Side-chain swaps in an antibody Fv against eIF3m

The target is eukaryotic translation initiation factor 3 subunit M (eIF3m) from Schizosaccharomyces pombe.

Target sequence: DDEQSFAFLLEAVKMDNSTADEAVRELVQRAVNSPKYFFFDDIVTLPPVQQLEQSTLQLLGILSGGMTDDYVSWVAENHAHCQHQKFDEDAIARKMKLLTIASLATQAPNNTLSYGDVAKSLKIDENEVELWIIDVIRAGLVEGRMSQLTKTLSIHRSSY

Starting Fv, with heavy chain (HC) and light chain (LC) each numbered sequentially: VH: EVTLKESGPALVKPTQTLTLTCTFSGFSLSTRGVGVGWIRQPPGKALEWLANIYWNDNKYYNPSLKNRLTISKDTSKNQVVLTMTNMDPVDTATYYCARIYYGSYFDYWGQGTMVTVSS VL: DIQMTQSPSSLSASVGDRVTITCLASQSISSYLAWYQQKPGKAPKLLIYAASSLQSGVPSRFSGSGSGTDYTLTISSLQPEDFATYYCQQSYSTPRTFGGGTKVEIK

Modelled complex:
């Protein structure tokens, strides 16, 4: 299936630094578009990936360590690049929101993340925050307990 | 307490190069996602975006003016500099610098500086 | 370039009126839209970002709505300090472009 073929492609590129440009671009395209792939340090550090164009490398850098606002700024300047590379802008935007929550969770003082901080960082209404937190937990990026009463997420573990 | 202030000449002659400096306080260009942009407004007319520079030194220019514009920053001095070559009377405008924060929106603006291009 | 068409170019209204200003993009901008207020001799002030999010310190009588190509700024009950020119701005693609402005005048 698609998950197995992606894993095979990733391992093939990892094992052969001379992997054909087409395969490297397919790996990147599938990784950025995938709703299930989140750990871009593994991709951005590959030597054949580092030969790709500057705009692609900027996106991979954002996916490996940035926040939603970094992506918003980048995509505003790179719509044509996304069209050419067949990067799904909306899929990436969703991924960036999940990654942003995971980053906030990792940095949260006393392992407590307020819904207000999430809403501010994601530029969403506070009433939408619990749905995004559910998604980030389902993605396996964060383990924690939500409290609607205190409007906080108590973080047990963050994998990101 | 975020402030920005534009400085530069009020009068330039046609063909000369304009250099404008934005000096700001209350934030740093070392902060991820932060940038500074330049926007101009001819008297009585609409706003026109010129250029942006971001914390990571990414630079974006209005394509209609790209060959005339250069933007740079000095993070330690809290300054952003815009140069615009080959000035023409149609470039007469108030020039603003503004902070970009949380995306591409200009949330704090300087007071503006009027630049007149006349012989 | 994405063209932003603002309407009306001017309007006259009384204190207490509900005012609606529209902004039409030449292509979908996916809610990457801001609204600014500008008073004579002053710099623009950000009111609304991301189409509908209210900037800190802006009164709740201001609201933004819309999606795709069609966007609206609403002032629910006009106050004396709201007489100004309003601009929309798209940040979906380069170059960033502004609407032509809507001047709101006292009737």
């Amino acid at each position: 299936d698609d998950e197995q073929s992606f894993a095979f492609l990733l391992e093939a590129v990892k094992m052969d630094n001379s992997t054909a440009d087409e395969a490297v671009r397919e790996l990147v395209q599938r990784a950025v578009n995938s709703p299930k792939y989140f750990f871009f340090d593994d991709i951005v550090t590959l030597p054949p990936v580092q030969q790709l164009e500057q705009s692609t490398l900027q996106l991979l850098g954002i996916l490996s360590g940035g926040m939603t606002d970094d992506y918003v700024s980048w995509v505003a300047e790179n719509h044509a690049h996304c069209q050419h590379q067949k990067f799904d802008e909306d899929a990436i935007a969703r991924k960036m929101k999940l990654l942003t929550i995971a980053s906030l969770a990792t940095q949260a003082p006393n392992n407590t993340l307020s819904y207000g901080d999430v809403a501010k960082s994601l530029k969403i209404d506070e009433n939408e925050v619990e749905l995004w937190i559910i998604d980030v937990i389902r993605a396996g990026l964060v383990e924690g307990r939500m409290s609607q009463l205190t409007k906080t997420l108590s973080i047990h573990r963050s994998s990101y | 307490e975020v402030t920005l202030k534009e400085s530069g000449p009020a009068l330039v002659k046609p063909t000369q190069t304009l250099t404008l400096t934005c000096t700001f306080s209350g934030f740093s260009l070392s902060t991820r996602g932060v940038g500074v942009g330049w926007i101009r407004q001819p008297p009585g007319k609409a706003l026109e975006w010129l250029a942006n520079i971001y914390w990571n030194d990414n630079k974006y220019y209005n394509p209609s003016l790209k060959n005339r514009l250069t933007i740079s920053k000095d993070t330690s001095k809290n300054q952003v500099v815009l140069t615009m070559t080959n000035m023409d009377p149609v470039d007469t405008a108030t020039y603003y610098c503004a902070r970009i924060y949380y995306g591409s929106y200009f949330d704090y603006w300087g007071q503006g500086t009027m630049v007149t291009v006349s012989s | 370039d994405i063209q932003m068409t603002q309407s009306p170019s001017s309007l006259s209204a009384s204190v207490g009126d509900r005012v609606t200003i529209t902004c039409l993009a030449s292509q979908s901008i996916s809610s990457y839209l801001a609204w600014y207020q500008q008073k004579p001799g002053k710099a623009p002030k950000l009111l609304i970002y991301a189409a509908s999010s209210l900037q800190s310190g802006v009164p709740s009588r201001f609201s933004g709505s819309g999606s795709g190509t069609d966007y609206t700024l609403t002032i629910s009950s006009l106050q004396p300090e709201d007489f100004a020119t309003y601009y929309c701005q798209q940040s979906y693609s380069t170059p960033r472009t502004f609407g032509g402005g809507t001047k709101v005048e006292i009737k």

All structures and binding effects here are model predictions, so experiments might show something different.

What happens when the starting design, the first template, receives HC N58D in CDR-H2 and LC S91H in CDR-L3?

Prediction: Predicted affinity stays just as poor. One swap turns a neutral amide into an acid, and the other replaces a small hydroxyl side chain with an imidazole ring. Neither design can be placed reliably on the target, and the template is unchanged.

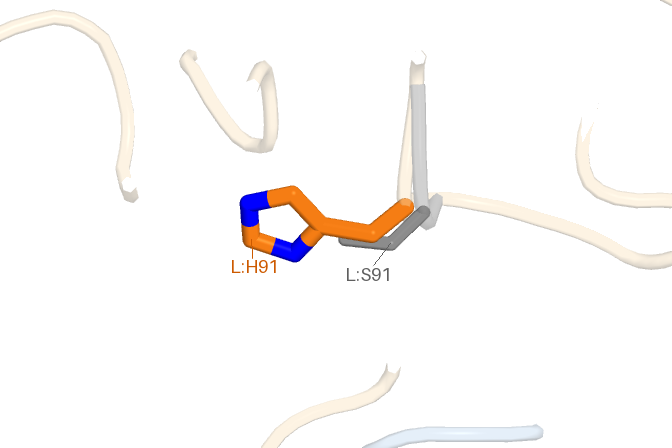
LC S91H, with the old binder laid onto the new pose, the old side chain gray and the new one orange; target residues, otherwise blue, are too distant to draw. These views use one predicted model apiece and draw its polar contacts as dashes; the text goes by what most predictions agree on, which may be fewer bonds.

How does HC W55H, in CDR-H2, fare?

Prediction: The mutant's predicted affinity is as low as the template's. Histidine keeps an aromatic ring but is smaller and more polar than tryptophan. The binding arrangement is uncertain with either, and HC Trp55 stays.

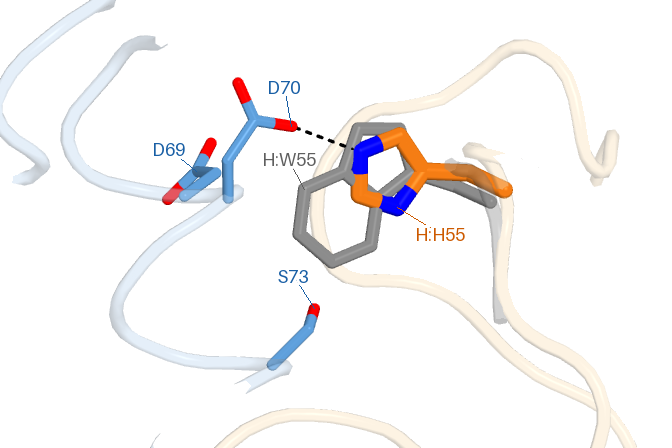
HC W55H with target Asp69, Asp70 and Ser73, the old binder laid onto the new pose.

What does HC N58K do?

Prediction: Predicted affinity increases. Lysine gives CDR-H2 a longer, positively charged side chain, but the Fv's placement remains doubtful, so no contact can account for the gain. This mutant becomes the template.

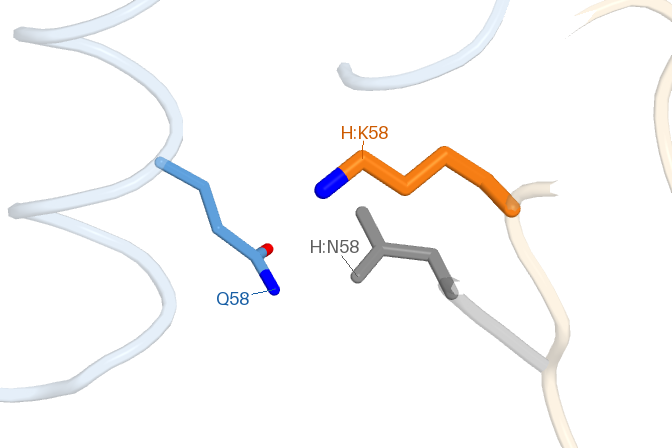
HC N58K with target Gln58.

What follows from pairing HC T31D in CDR-H1 with LC T94H in CDR-L3?

Prediction: The pair is predicted to be harmful. Two small, branched threonines give way to an acid and a ring. Without a dependable structure of either complex, the loss cannot be traced to a contact or to one swap. Both threonines stay.

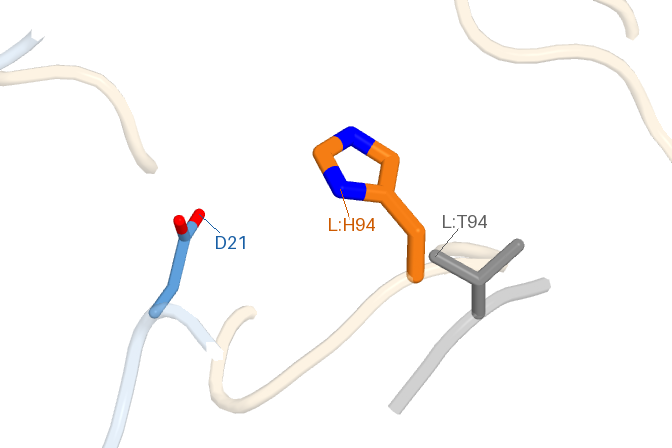
LC T94H with target Asp21, the old binder laid onto the new pose.

How about HC K58D together with LC S91Y?

Prediction: Predicted affinity is lower than the template's. The mutant reverses a charge in CDR-H2 and adds a bulky aromatic group to CDR-L3. Tyrosine might crowd a space suited to serine, but this is conjecture, since the swaps come together and neither design docks convincingly. Neither swap is kept.

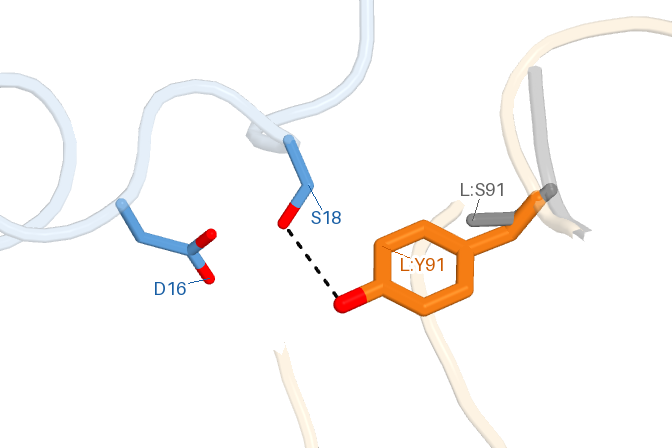
LC S91Y with target Asp16 and Ser18, the old binder laid onto the new pose.

What is the effect of HC Y54Q in CDR-H2 with HC Y102S in CDR-H3?

Prediction: Predicted affinity decreases. Both replacements can still form hydrogen bonds, but they lack the broad rings that antibodies often use for packing. Lost aromatic surface is a plausible cause, though the placement is too uncertain to confirm it. The template retains both tyrosines.

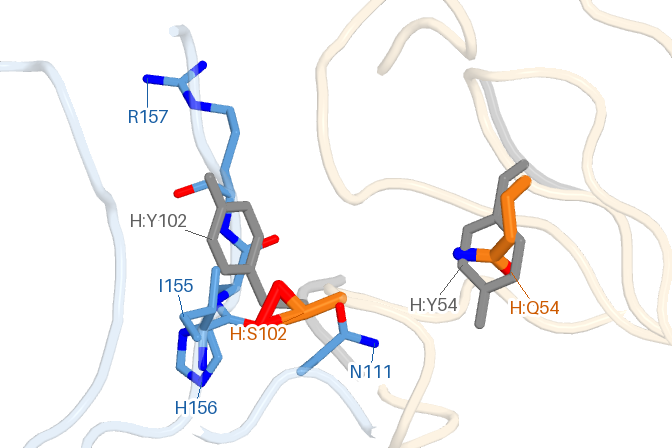
HC Y102S and HC Y54Q with target Asn111, Ile155, His156 and Arg157, the old binder laid onto the new pose.

What if HC K58D comes with HC R99H in CDR-H3?

Prediction: The combination is predicted to be harmless, with no real gain either. Two positive side chains become an acid and a mostly neutral histidine. There are no trustworthy contacts to show whether each swap matters little or the two offset each other. The template stands.

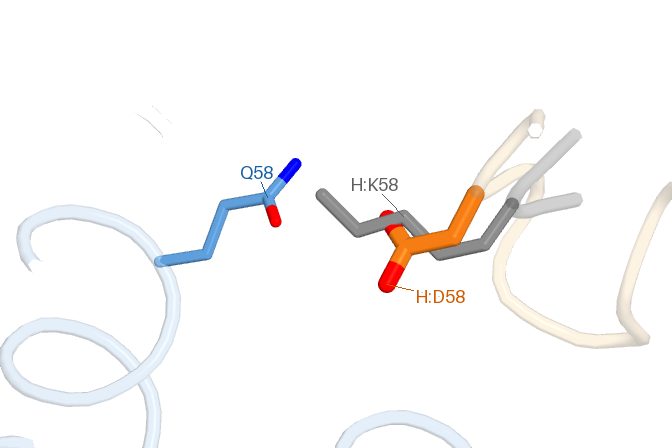
HC K58D with target Gln58.

How does the template respond to LC A50K in CDR-L2?

Prediction: Predicted affinity increases greatly. With a long, positive side chain replacing a methyl group, the Fv now settles into a defined position on the target. Yet LC Lys50 makes no persistent target contact, so direct contacts do not explain the gain. It may influence neighboring loops or add longer-range attraction to an acidic surface. The new template carries HC Lys58 and LC Lys50.

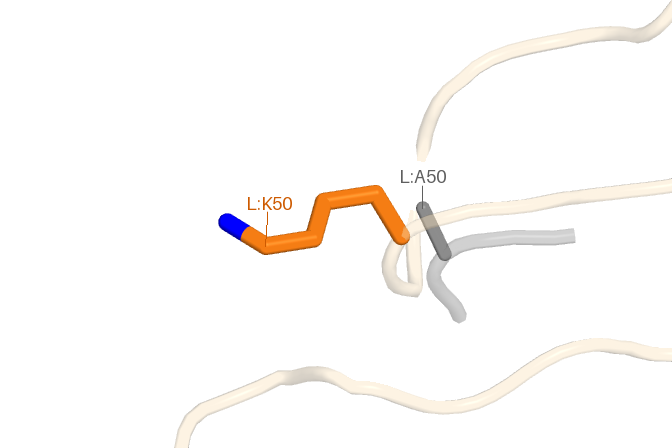
LC A50K, with no target residue near enough to draw.

What comes of combining HC N56S, HC K58S and LC K50A?

Prediction: This mutant has far lower predicted affinity. In the template, HC Asn56 of CDR-H2 only grazes target Asp70, and neither lysine holds on to the target. With all three shortened, the defined binding position is lost. So slight a contact seems unlikely to explain this, which casts suspicion on undoing LC A50K. The template is kept.

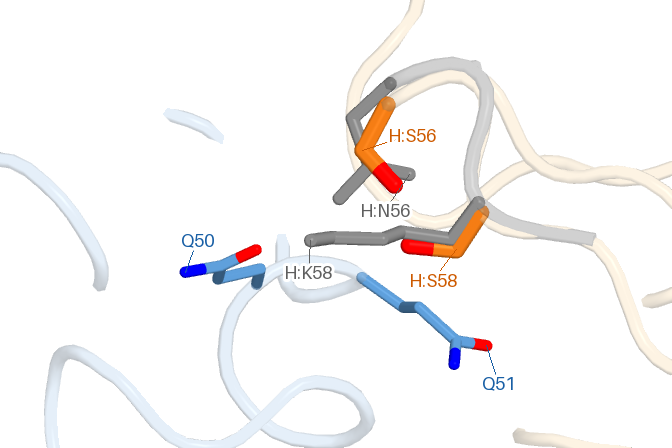
HC N56S and HC K58S with target Gln50 and Gln51, the old binder laid onto the new pose.

How do HC K58D, HC S104T and LC K50A act together?

Prediction: They are predicted to be very harmful. In the template's CDR-H3, HC Ser104 rests against target Ala76 and hydrogen bonds to its backbone and to target His79. Threonine keeps the hydroxyl but adds a methyl group that could crowd this helical surface. The mutant has no reliable placement, however, and also lacks LC Lys50, so threonine cannot be singled out. None of the swaps carries forward.

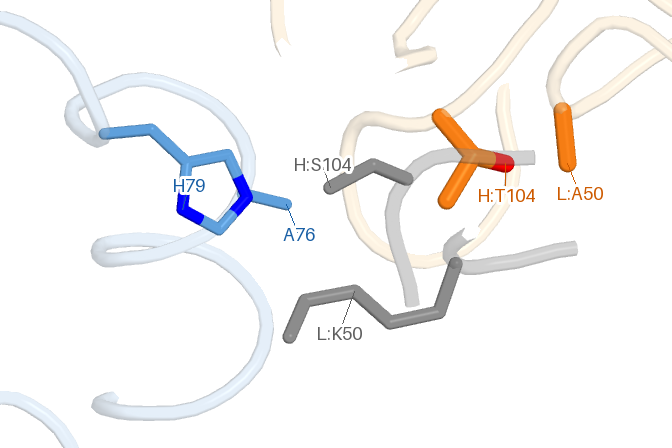
HC S104T and LC K50A with target Ala76 and His79.

What about HC K58Y with LC K50A?

Prediction: Predicted affinity decreases sharply. HC Tyr58 lies against target Gln58 and Ile62, whereas the lysine it replaces has no lasting partner. LC position 50 forms no stable contact as either lysine or alanine. A ring can suit a nonpolar neighbor such as isoleucine, but gaining a contact need not improve the whole design. These contacts leave the loss unexplained, and the template stays.

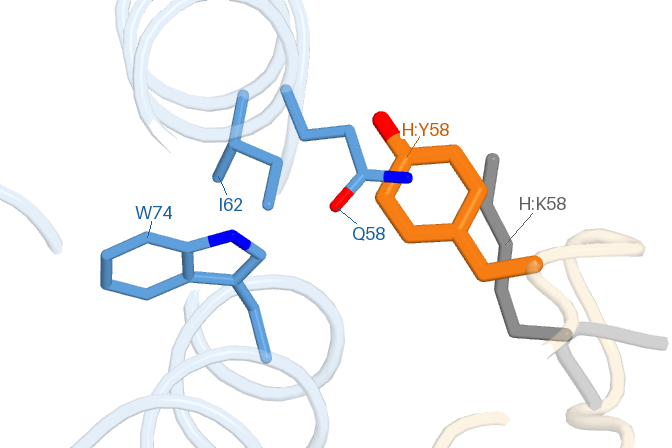
HC K58Y with target Gln58, Ile62 and Trp74.

What results from HC K58D, LC K50A and LC S53R?

Prediction: Predicted affinity is much lower. None of the three template residues engages the target consistently, and the mutant's position becomes uncertain. The LC swaps effectively move a positive charge along CDR-L2 from position 50 to 53, so a charge just anywhere in that loop appears insufficient, at least in this combination. The mutant is set aside.

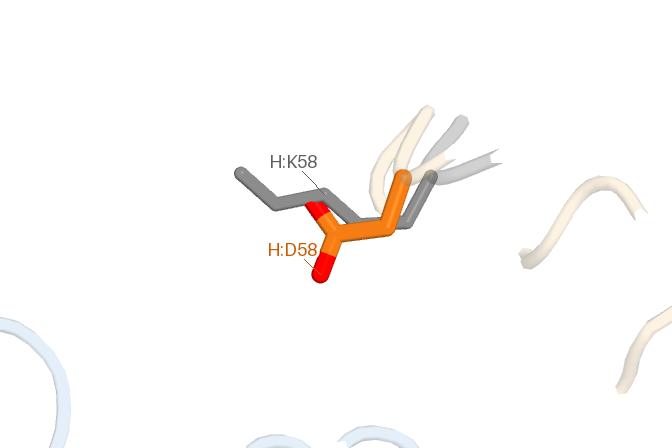
HC K58D, with no target residue within drawing range.

Where do HC K58D, HC S104D and LC K50A leave the design?

Prediction: The result is a large decrease in predicted affinity. Aspartate puts a charge where HC Ser104 meets target Ala76 and His79, and it cannot normally donate a hydrogen bond as serine does. That could disrupt the fit, but the mutant's contacts cannot be assigned, and removing LC Lys50 may be enough to explain the loss. The template is unchanged.

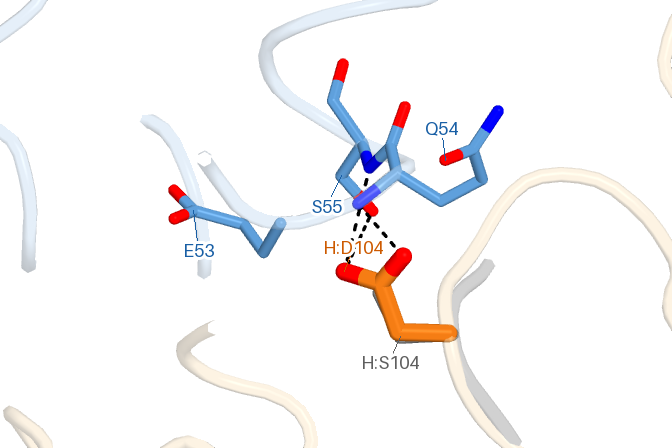
HC S104D with target Glu53, Gln54 and Ser55, the old binder laid onto the new pose.

What does HC K58D do alone?

Prediction: It is predicted to be slightly helpful, and the mutant becomes the template. Neither lysine nor aspartate keeps a target contact here, so the small gain has no clear structural cause. Positive charge is evidently unnecessary at this position when LC Lys50 is present. HC K58D is also an unlikely source of the large losses above, which all share LC K50A.

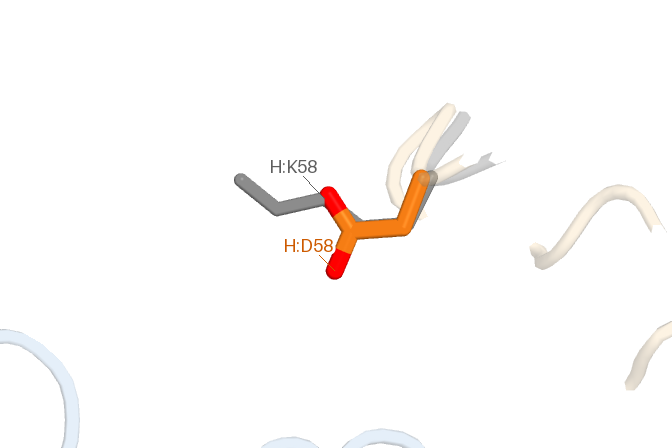
HC K58D, with no target residue close enough to show.

The best design overall differs from the start by HC N58D and LC A50K. Its predicted affinity is far higher, and its interface is modelled with moderate confidence.

Final sequence: VH: EVTLKESGPALVKPTQTLTLTCTFSGFSLSTRGVGVGWIRQPPGKALEWLANIYWNDDKYYNPSLKNRLTISKDTSKNQVVLTMTNMDPVDTATYYCARIYYGSYFDYWGQGTMVTVSS VL: DIQMTQSPSSLSASVGDRVTITCLASQSISSYLAWYQQKPGKAPKLLIYKASSLQSGVPSRFSGSGSGTDYTLTISSLQPEDFATYYCQQSYSTPRTFGGGTKVEIK

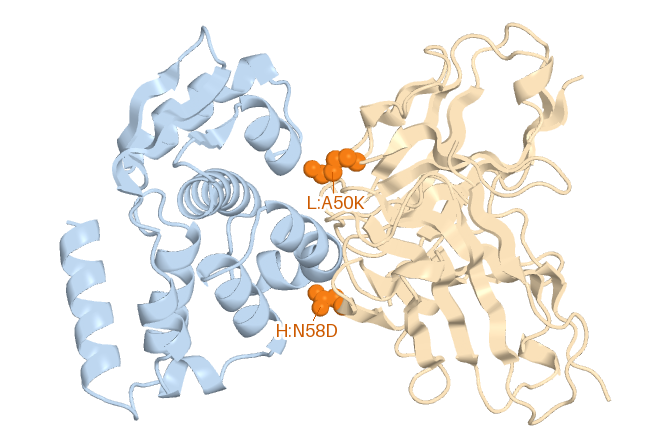
The whole final complex, with the target pale blue, the binder pale orange and the side chains that differ from the start as orange spheres.

What does this target want from a binder?

The predictions favor aromatic rings, hydrogen-bonding groups and well-placed arginines against a largely helical, acidic surface. HC Arg32 forms salt bridges with target Asp69 and Asp70, while HC Trp55 covers the same pair and hydrogen bonds to target Ser73. Target Glu77 takes a salt bridge from LC Arg96, hydrogen bonds from HC Asn52 and Tyr54, and packing from HC Tyr54 and Tyr60. HC Tyr102 lies against target Asp69, Val72 and Lys123.

Farther along, the small hydroxyl-bearing HC Ser104 hydrogen bonds to target His79 and, like LC Arg96, to the backbone of target Ala76. LC Tyr32 hydrogen bonds to target His79 and Glu89. LC Tyr92 rests on target His79, Ala80 and Gln83, with a backbone hydrogen bond to that alanine. All these binder residues are present from the start, so their roles rest mainly on the modelled structure.

The clearest preference is for lysine at LC position 50, despite its lack of a steady contact. Alongside it, aspartate has a slight edge over lysine at HC position 58. The predictions argue against returning to LC Ala50 and against removing the rings of HC Tyr54 and Tyr102 together. They also suggest caution with bulk or charge at HC Ser104, although those swaps are only seen alongside the loss of LC Lys50.